# Mutations in a nanobody directed at a TlpA family reductase

The target was a TlpA family protein disulfide reductase from *Mucilaginibacter segetis*.

Target sequence: MLKGRNIKTDYSKNQYTLINFWASYCVPCRQENADLRQLYDKYKNKGFNIVSISIDENKDYWRQASRQDSIPWLNIAELTEQQGSKNIKNFAVKIIPSNYLIDSKGRIIAKDVSFTDLKKQVSENIE

Starting nanobody, numbered sequentially rather than by an antibody scheme: QVQLQESGGGLVQPGGSLRLSCAASGTTRRIYGMGWYRQAPGKERELVASILSGYPLEYAESVEGRFTISRDNVKNTLYLQMNSLKPEDTAMYYCRDKFRLSWGQGTQVTVSS

Modelled complex:
Amino acid sequence: MLKGRNIKTDYSKNQYTLINFWASYCVPCRQENADLRQLYDKYKNKGFNIVSISIDENKDYWRQASRQDSIPWLNIAELTEQQGSKNIKNFAVKIIPSNYLIDSKGRIIAKDVSFTDLKKQVSENIE
Amino acid sequence: QVQLQESGGGLVQPGGSLRLSCAASGTTRRIYGMGWYRQAPGKERELVASILSGYPLEYAESVEGRFTISRDNVKNTLYLQMNSLKPEDTAMYYCRDKFRLSWGQGTQVTVSS
């Protein structure tokens, strides 16, 4: 069972939590943020949560990209290179974009889920 | 898996020049971010220069004006042109793919008379 102790979120408050690894310079990550925003807006109070973890080392680039993409969910950055990142190590991240879908007990139930599959999972199983 | 191979290091006198290369192999996918880092004995690894998609070139203050980062998109090779080298530039230099989160094995640069 994976435990994200350095992530300030309580998995038990949501049926699903998506952990999303991204960076300001990652074009496919930026494109996914808009899709995730629509899904989050619809389900954020119905048991779906998103936590984004940026691998950016430049705080200004992370902040500017976050504002441009209008990210409304918990969005954190360690602002260190991969060797010092606890979240990259804990989740064994090898490439971005990467994601993990986590259930209310903190268990990883899907890895690198497509937006289409995520939307289906959330819409069909919440409520 | 992307493999990164640095080359071009060596022993050089103060004021000299070296050109480091970092060849990326194992993929033809786009590279959105690359950087050069260095680690001197007894010090932590630090960023020297980076190319990030959509952002200006970045240089450490200690090397600005003396080092130039560049990339050959045809060869998928990252370069670091180092001019006016000083003894404090002595370090192991590493290339990094900041999209696939991988490191090269490093090339040693020693600036000494």

All structures and binding changes were computed, not measured in the laboratory.

## 1. L52F and L101I

All told, the L52F/L101I mutant was predicted to bind far more weakly than the starting design. Binder Leu52 in CDR2 had rested against target Tyr25 and Tyr61, and Leu101 in CDR3 against target Val93 and Lys94. Both replacements were hydrophobic, yet no reliable complex emerged to explain the loss.

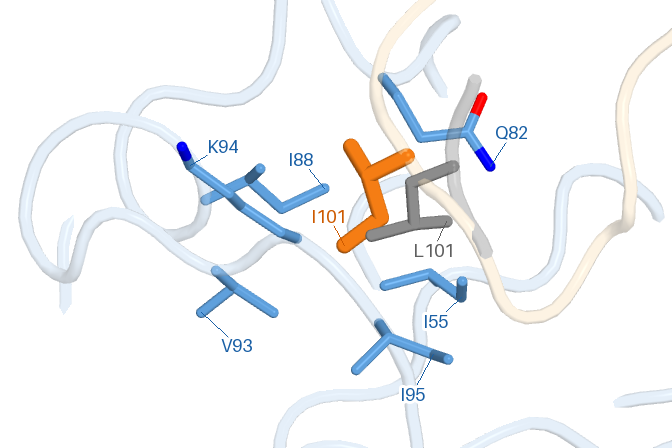
L101I near target Ile88, Val93 and Lys94, with the old side chain gray, the new one orange and target residues blue. The close-ups each come from a single predicted structure, whose polar contacts are dashed; the text goes by what most predictions agree on, which may be fewer bonds.

## 2. Y32K and R96H

Computationally, the binder carrying Y32K and R96H bound comparably to the starting design, which was retained. In CDR1, Lys32 lost the tyrosine's contacts with target Tyr25, Val27 and Pro28; in CDR3, His96 lost the arginine's hydrogen bond to target Gln82. The contacts did not explain why these losses cost so little.

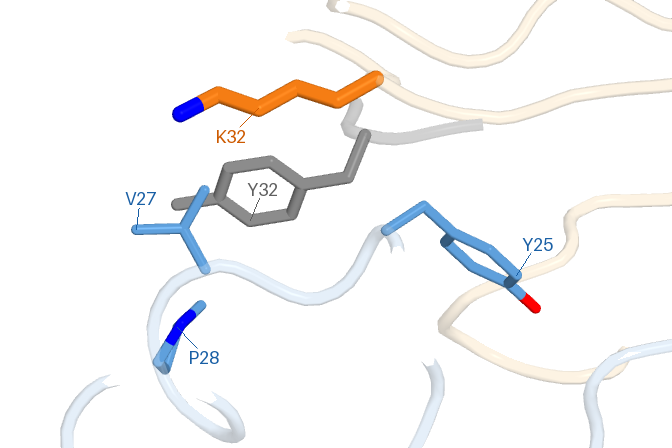
Y32K beside target Tyr25, Val27 and Pro28.

## 3. S53E and F99T

Adding S53E and F99T was expected to make binding far tighter, and both were carried forward. Binder position 53 only grazed target Tyr25 and Val27, before and after. In CDR3, Thr99 gave up the phenylalanine's contacts with target Cys26, Pro28, Ile95 and Pro97, gained Tyr25, and kept its packing and backbone hydrogen bond with Ile96. A smaller side chain may have suited this backbone pairing, although neither mutation was tested alone.

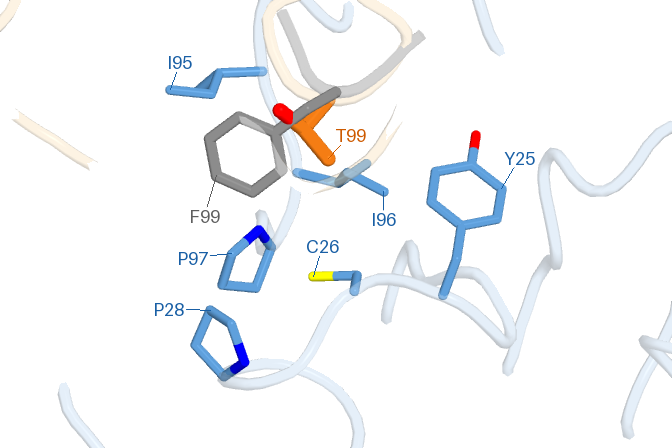
F99T among target Tyr25, Cys26, Pro28 and Ile96.

## 4. R30G and L52F

R30G with L52F improved predicted affinity, and this mutant became the best design so far. Binder position 30 made no lasting contact in either form. Phe52 met target Tyr25 and Tyr61 as leucine had, perhaps fitting their rings better. Elsewhere, hydrogen bonds to target Tyr61 and Gln82 appeared, while others to Glu57 and Asn58 disappeared. The result cast suspicion on L101I in the first mutant, though the backgrounds differed.

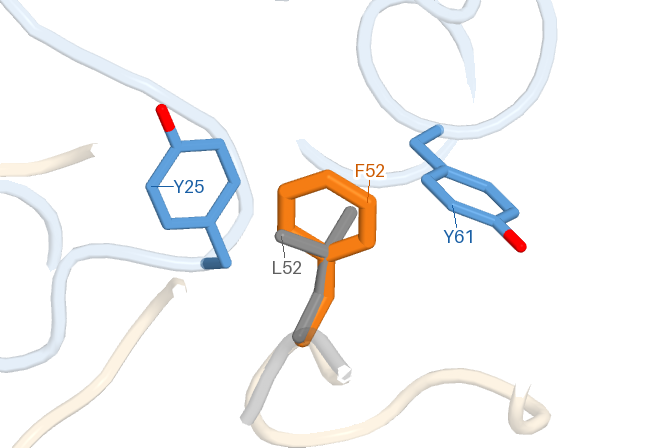
L52F beside target Tyr25 and Tyr61.

## 5. Y55E and P56V

The next pair, Y55E and P56V, greatly worsened modeled binding. In CDR2, Tyr55 had lain against target Ser24, Tyr25 and Tyr61, while Pro56 had only brushed Tyr61. The mutant could not be placed with confidence. A carboxylate was plausibly a poor substitute for a ring on this aromatic surface.

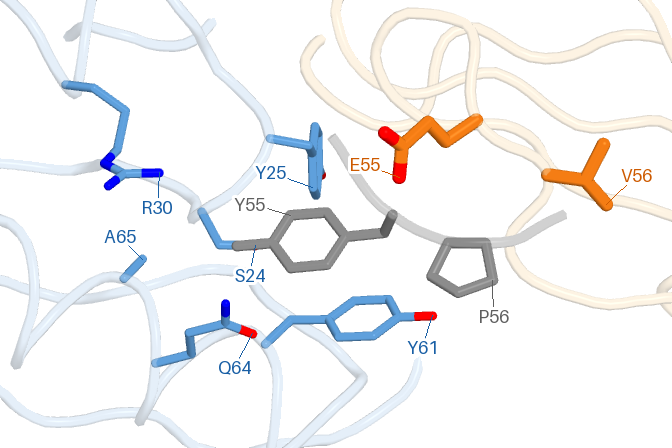
Y55E and P56V laid onto the earlier design's pose, near target Ser24, Tyr25 and Tyr61.

## 6. F52I and Y55H

When modeled, F52I with Y55H appeared to impair binding severely. Binder Ile52 still reached target Tyr25 and Tyr61, but His55 kept only Tyr61, losing Ser24 and Tyr25. Smaller side chains probably covered this patch less well, and new hydrogen bonds elsewhere did not compensate.

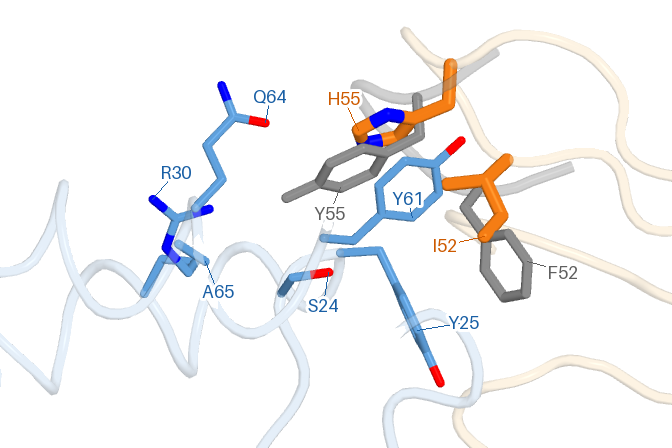
Y55H and F52I near target Ser24, Tyr25 and Tyr61.

## 7. Y32F and Y55S

Overall, the Y32F/Y55S mutant was predicted to bind far more weakly, and its placement was uncertain. Binder position 32 lost only a hydroxyl, whereas position 55 lost the whole ring that had covered target Ser24, Tyr25 and Tyr61. The latter seemed the likelier cause, but was not isolated.

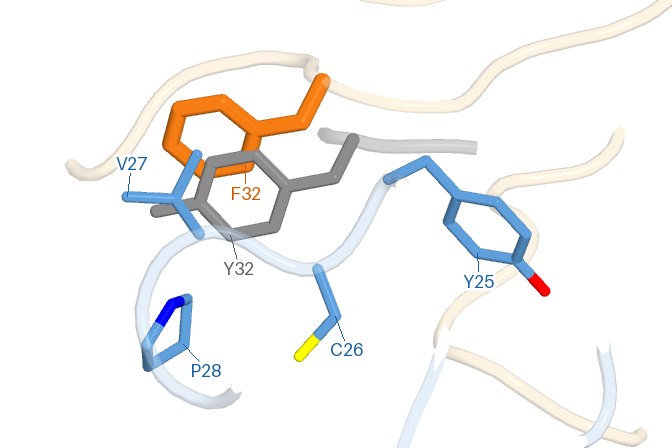
Y32F beside target Tyr25, Cys26, Val27 and Pro28.

## 8. G33I and F52A

In the calculations, the binder carrying G33I and F52A compared very unfavorably with the best design so far, and yielded no dependable pose. Isoleucine added bulk where binder Gly33 had skimmed target Tyr25, while alanine removed the ring contacting target Tyr25 and Tyr61. Crowding, lost packing or both could have been responsible.

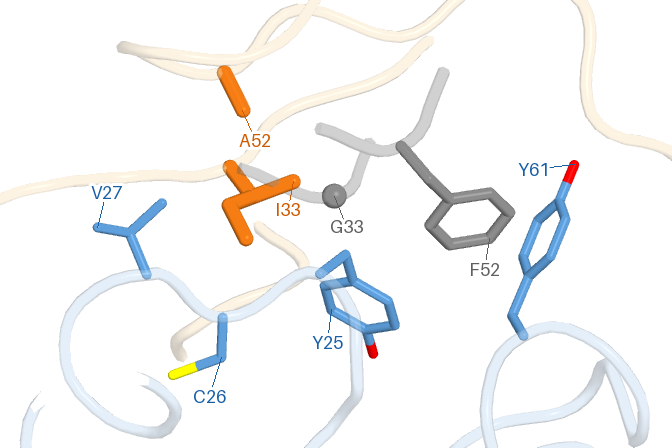
G33I and F52A near target Tyr25 and Tyr61.

## 9. Y55H and R100T

Introducing Y55H and R100T was expected to make binding weaker. Binder His55 hydrogen-bonded to target Ser24 and touched Tyr61, but again lacked the Tyr25 contact. Binder Thr100 lay against target Ile95 as arginine had. The contacts therefore suggested that a hydrogen bond could not replace the tyrosine's broader packing.

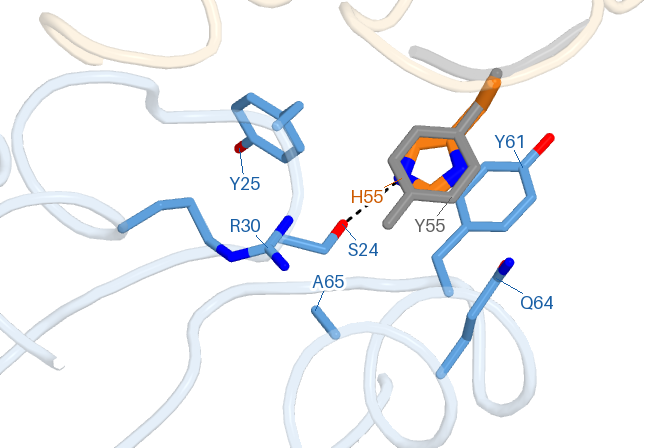
Y55H near target Ser24, Tyr25 and Tyr61.

## 10. R96Y and T99A

R96Y with T99A left predicted affinity about as it was, and neither was kept. Binder Tyr96 preserved the hydrogen bond to target Gln82 and added packing there. Binder Ala99 retained both the packing and the backbone hydrogen bond with target Ile96, consistent with the main chain doing most of the work at this position.

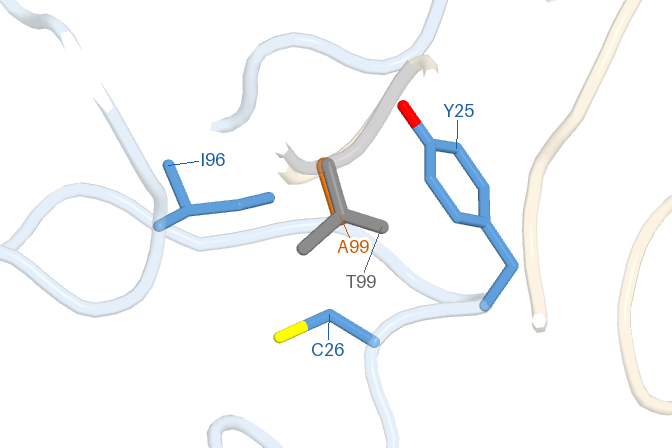
T99A beside target Tyr25, Cys26 and Ile96.

## 11. F52W and E53F

Considered together, F52W and E53F sharply worsened computed binding. Binder Trp52 still contacted target Tyr25 and Tyr61, and Phe53 settled against target Val27, which glutamate had scarcely reached. Hydrogen bonds also appeared elsewhere, so the contacts did not account for the decline; excess bulk or the lost negative charge might have.

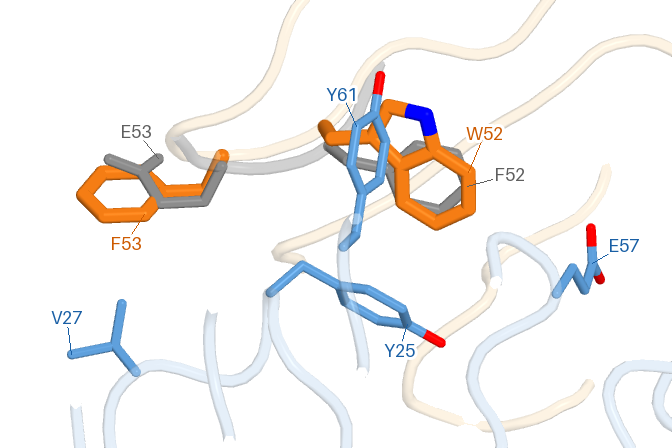
F52W and E53F near target Tyr25, Val27, Glu57 and Tyr61.

## 12. F52Y and E53R

The mutant modeled here carried F52Y and E53R, which appeared to impair binding. Binder Tyr52 kept contact with target Tyr25 and Tyr61, and Arg53 reached target Val27. Some hydrogen bonds were gained, but those from binder Glu58 to target Tyr61 and binder Lys98 to target Gln82 were lost. The charge reversal could not be separated from the added hydroxyl.

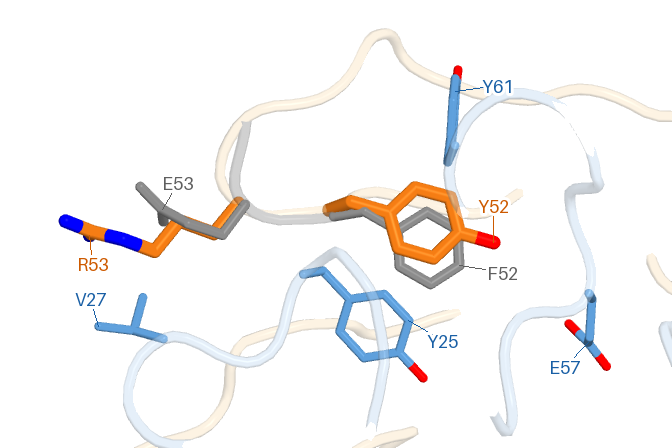
F52Y and E53R near target Tyr25, Val27, Glu57 and Tyr61.

## 13. F52I and Y55N

In sum, the F52I/Y55N mutant was predicted to bind far more weakly, with no trustworthy arrangement on the target. Both CDR2 rings facing target Tyr25 and Tyr61 had been removed. Branched isoleucine and small, polar asparagine presumably could not reproduce their flat packing surfaces.

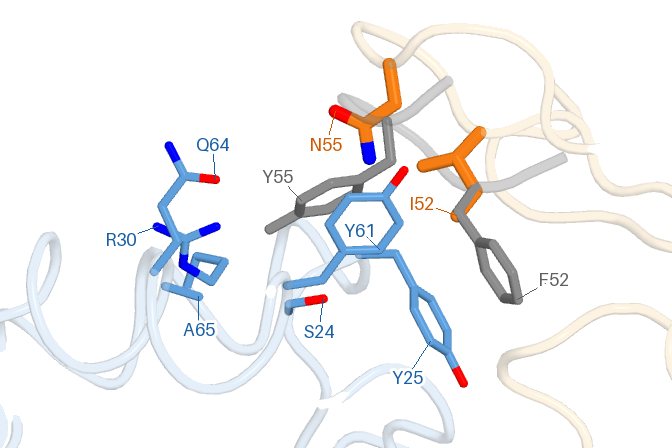
Y55N and F52I near target Ser24, Tyr25 and Tyr61.

## 14. R29Y and Y32W

Computationally, the binder carrying R29Y and Y32W bound more favorably than the best design so far, and replaced it. In CDR1, Arg29 had made no persistent contact, whereas Tyr29 lay against target Pro28, Ile95 and Pro97 and hydrogen-bonded to the Ile96 backbone. Binder Trp32 kept target Tyr25, Val27 and Pro28 and added Cys26. Together the rings covered nonpolar residues once contacted by binder Phe99, a plausible source of the gain.

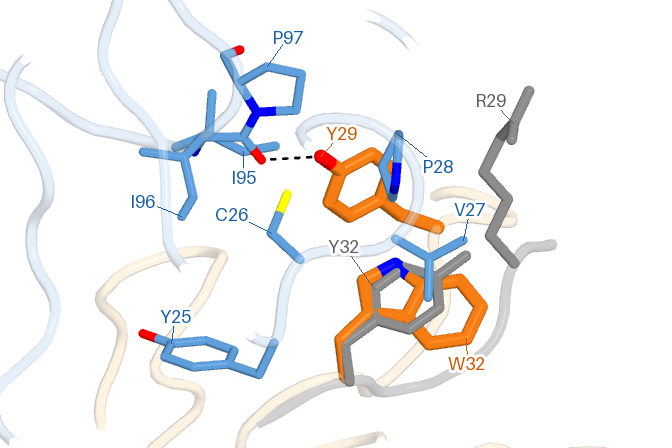
Y32W and R29Y near target Cys26, Pro28, Ile95, Ile96 and Pro97.

## 15. E53Y and P56Y

Adding E53Y and P56Y was expected to make binding far weaker. Binder Glu53 and Pro56 by now touched target Val27 and Tyr61, respectively, and the tyrosines did likewise. However, binder Tyr55 lost its contact with target Tyr61, suggesting that bulkier neighbors had disturbed it.

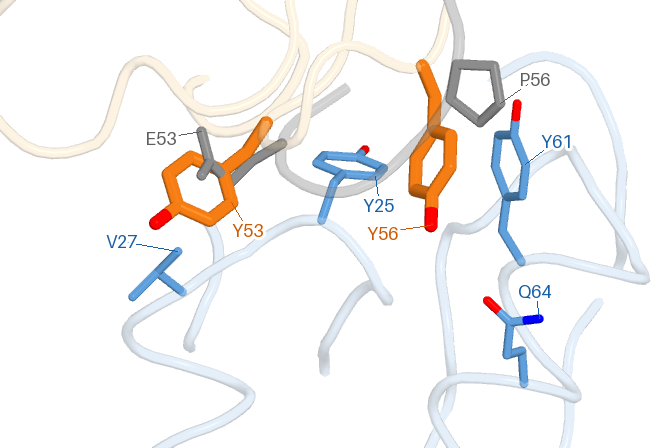
E53Y and P56Y near target Val27 and Tyr61.

## 16. Y29W and F52L

Y29W with F52L left predicted affinity essentially unchanged, and the pair was not adopted. Binder Trp29 kept only target Pro28, losing the backbone hydrogen bond, while Leu52 still met target Tyr25 and Tyr61. The reduced contacts did not explain the neutral result, which implied that neither Tyr29 nor Phe52 was indispensable to the binder.

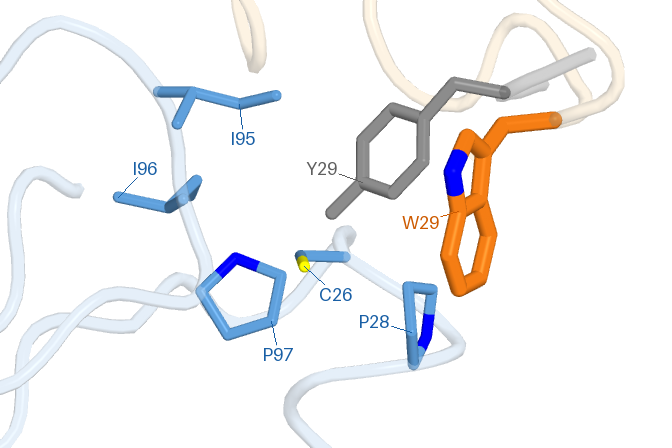
Y29W near target Pro28, Ile95, Ile96 and Pro97.

## 17. R96D and L101F

Taken as a pair, R96D and L101F greatly worsened modeled binding. Binder Asp96 lost the hydrogen bond to target Gln82, while Phe101 added target Ile55 to the leucine's contacts with Ile88, Val93 and Lys94. Binder Tyr29 and Phe52 also lost contacts. Since losing the Gln82 bond had been tolerated with His96, the new negative charge or a shift caused by the larger ring seemed a likelier explanation.

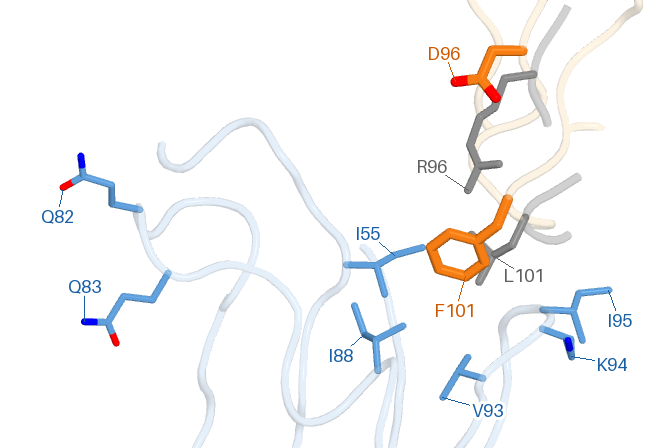
L101F and R96D near target Ile55, Gln82, Ile88 and Val93.

## 18. Y55I and E58K

As modeled, Y55I with E58K appeared to impair binding severely. Binder Tyr55 had covered target Ser24, Tyr25 and Tyr61, and binder Glu58 had hydrogen-bonded to that same Tyr61. Neither replacement held a stable contact. CDR1 lost contacts too, suggesting that the disruption spread beyond CDR2.

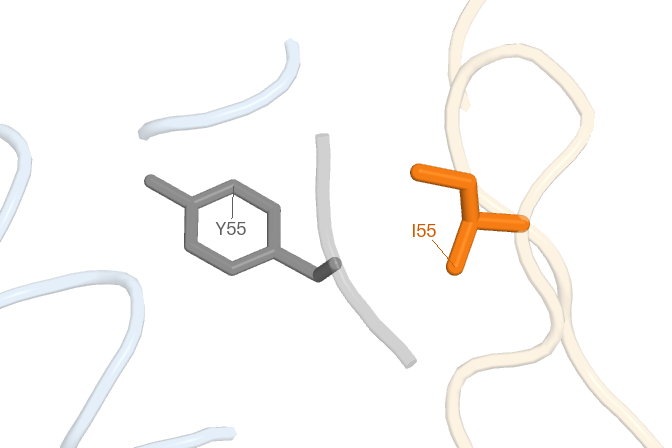
Y55I, with the old binder laid onto the new pose and no target residue close enough to draw.

## The final design and the target's preferences

The best design overall was mutant 14, carrying R29Y, R30G, Y32W, L52F, S53E and F99T. It had a confidently modeled interface and was predicted to bind far better than the starting nanobody.

Final sequence: QVQLQESGGGLVQPGGSLRLSCAASGTTYGIWGMGWYRQAPGKERELVASIFEGYPLEYAESVEGRFTISRDNVKNTLYLQMNSLKPEDTAMYYCRDKTRLSWGQGTQVTVSS

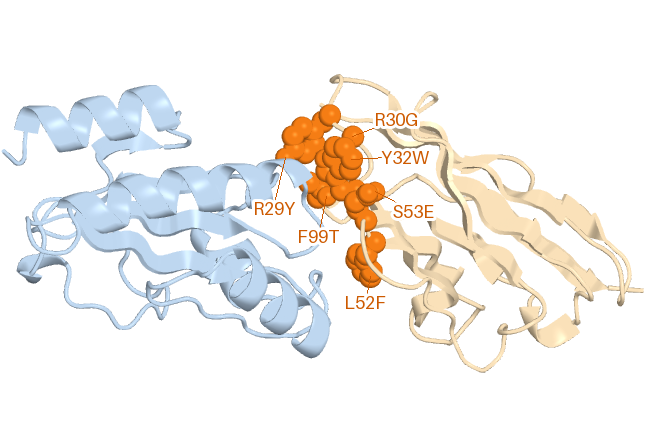
The final complex, with the target pale blue, the binder pale orange and side chains differing from the start as orange spheres.

Because mutations came in pairs, preferences at single positions remained inferences. The predictions favored aromatic residues at binder positions 29 and 32, over the nonpolar surface around target Pro28. Against target Tyr25 and Tyr61, they favored binder Tyr55 with phenylalanine or leucine at 52, accompanied by Glu53, Pro56 and Glu58.

In CDR3, they favored threonine or alanine at 99, pairing with the backbone of target Ile96, and leucine at 101, against target Ile88, Val93 and Lys94. Position 96 accepted arginine, histidine or tyrosine. Binder Lys98 formed a salt bridge with target Glu57 but was never varied.

The predictions argued most consistently against replacing binder Tyr55. They also disfavored pairs that placed alanine, isoleucine, tyrosine or tryptophan at 52, an aromatic residue or arginine at 53, aspartate at 96, or isoleucine or phenylalanine at 101.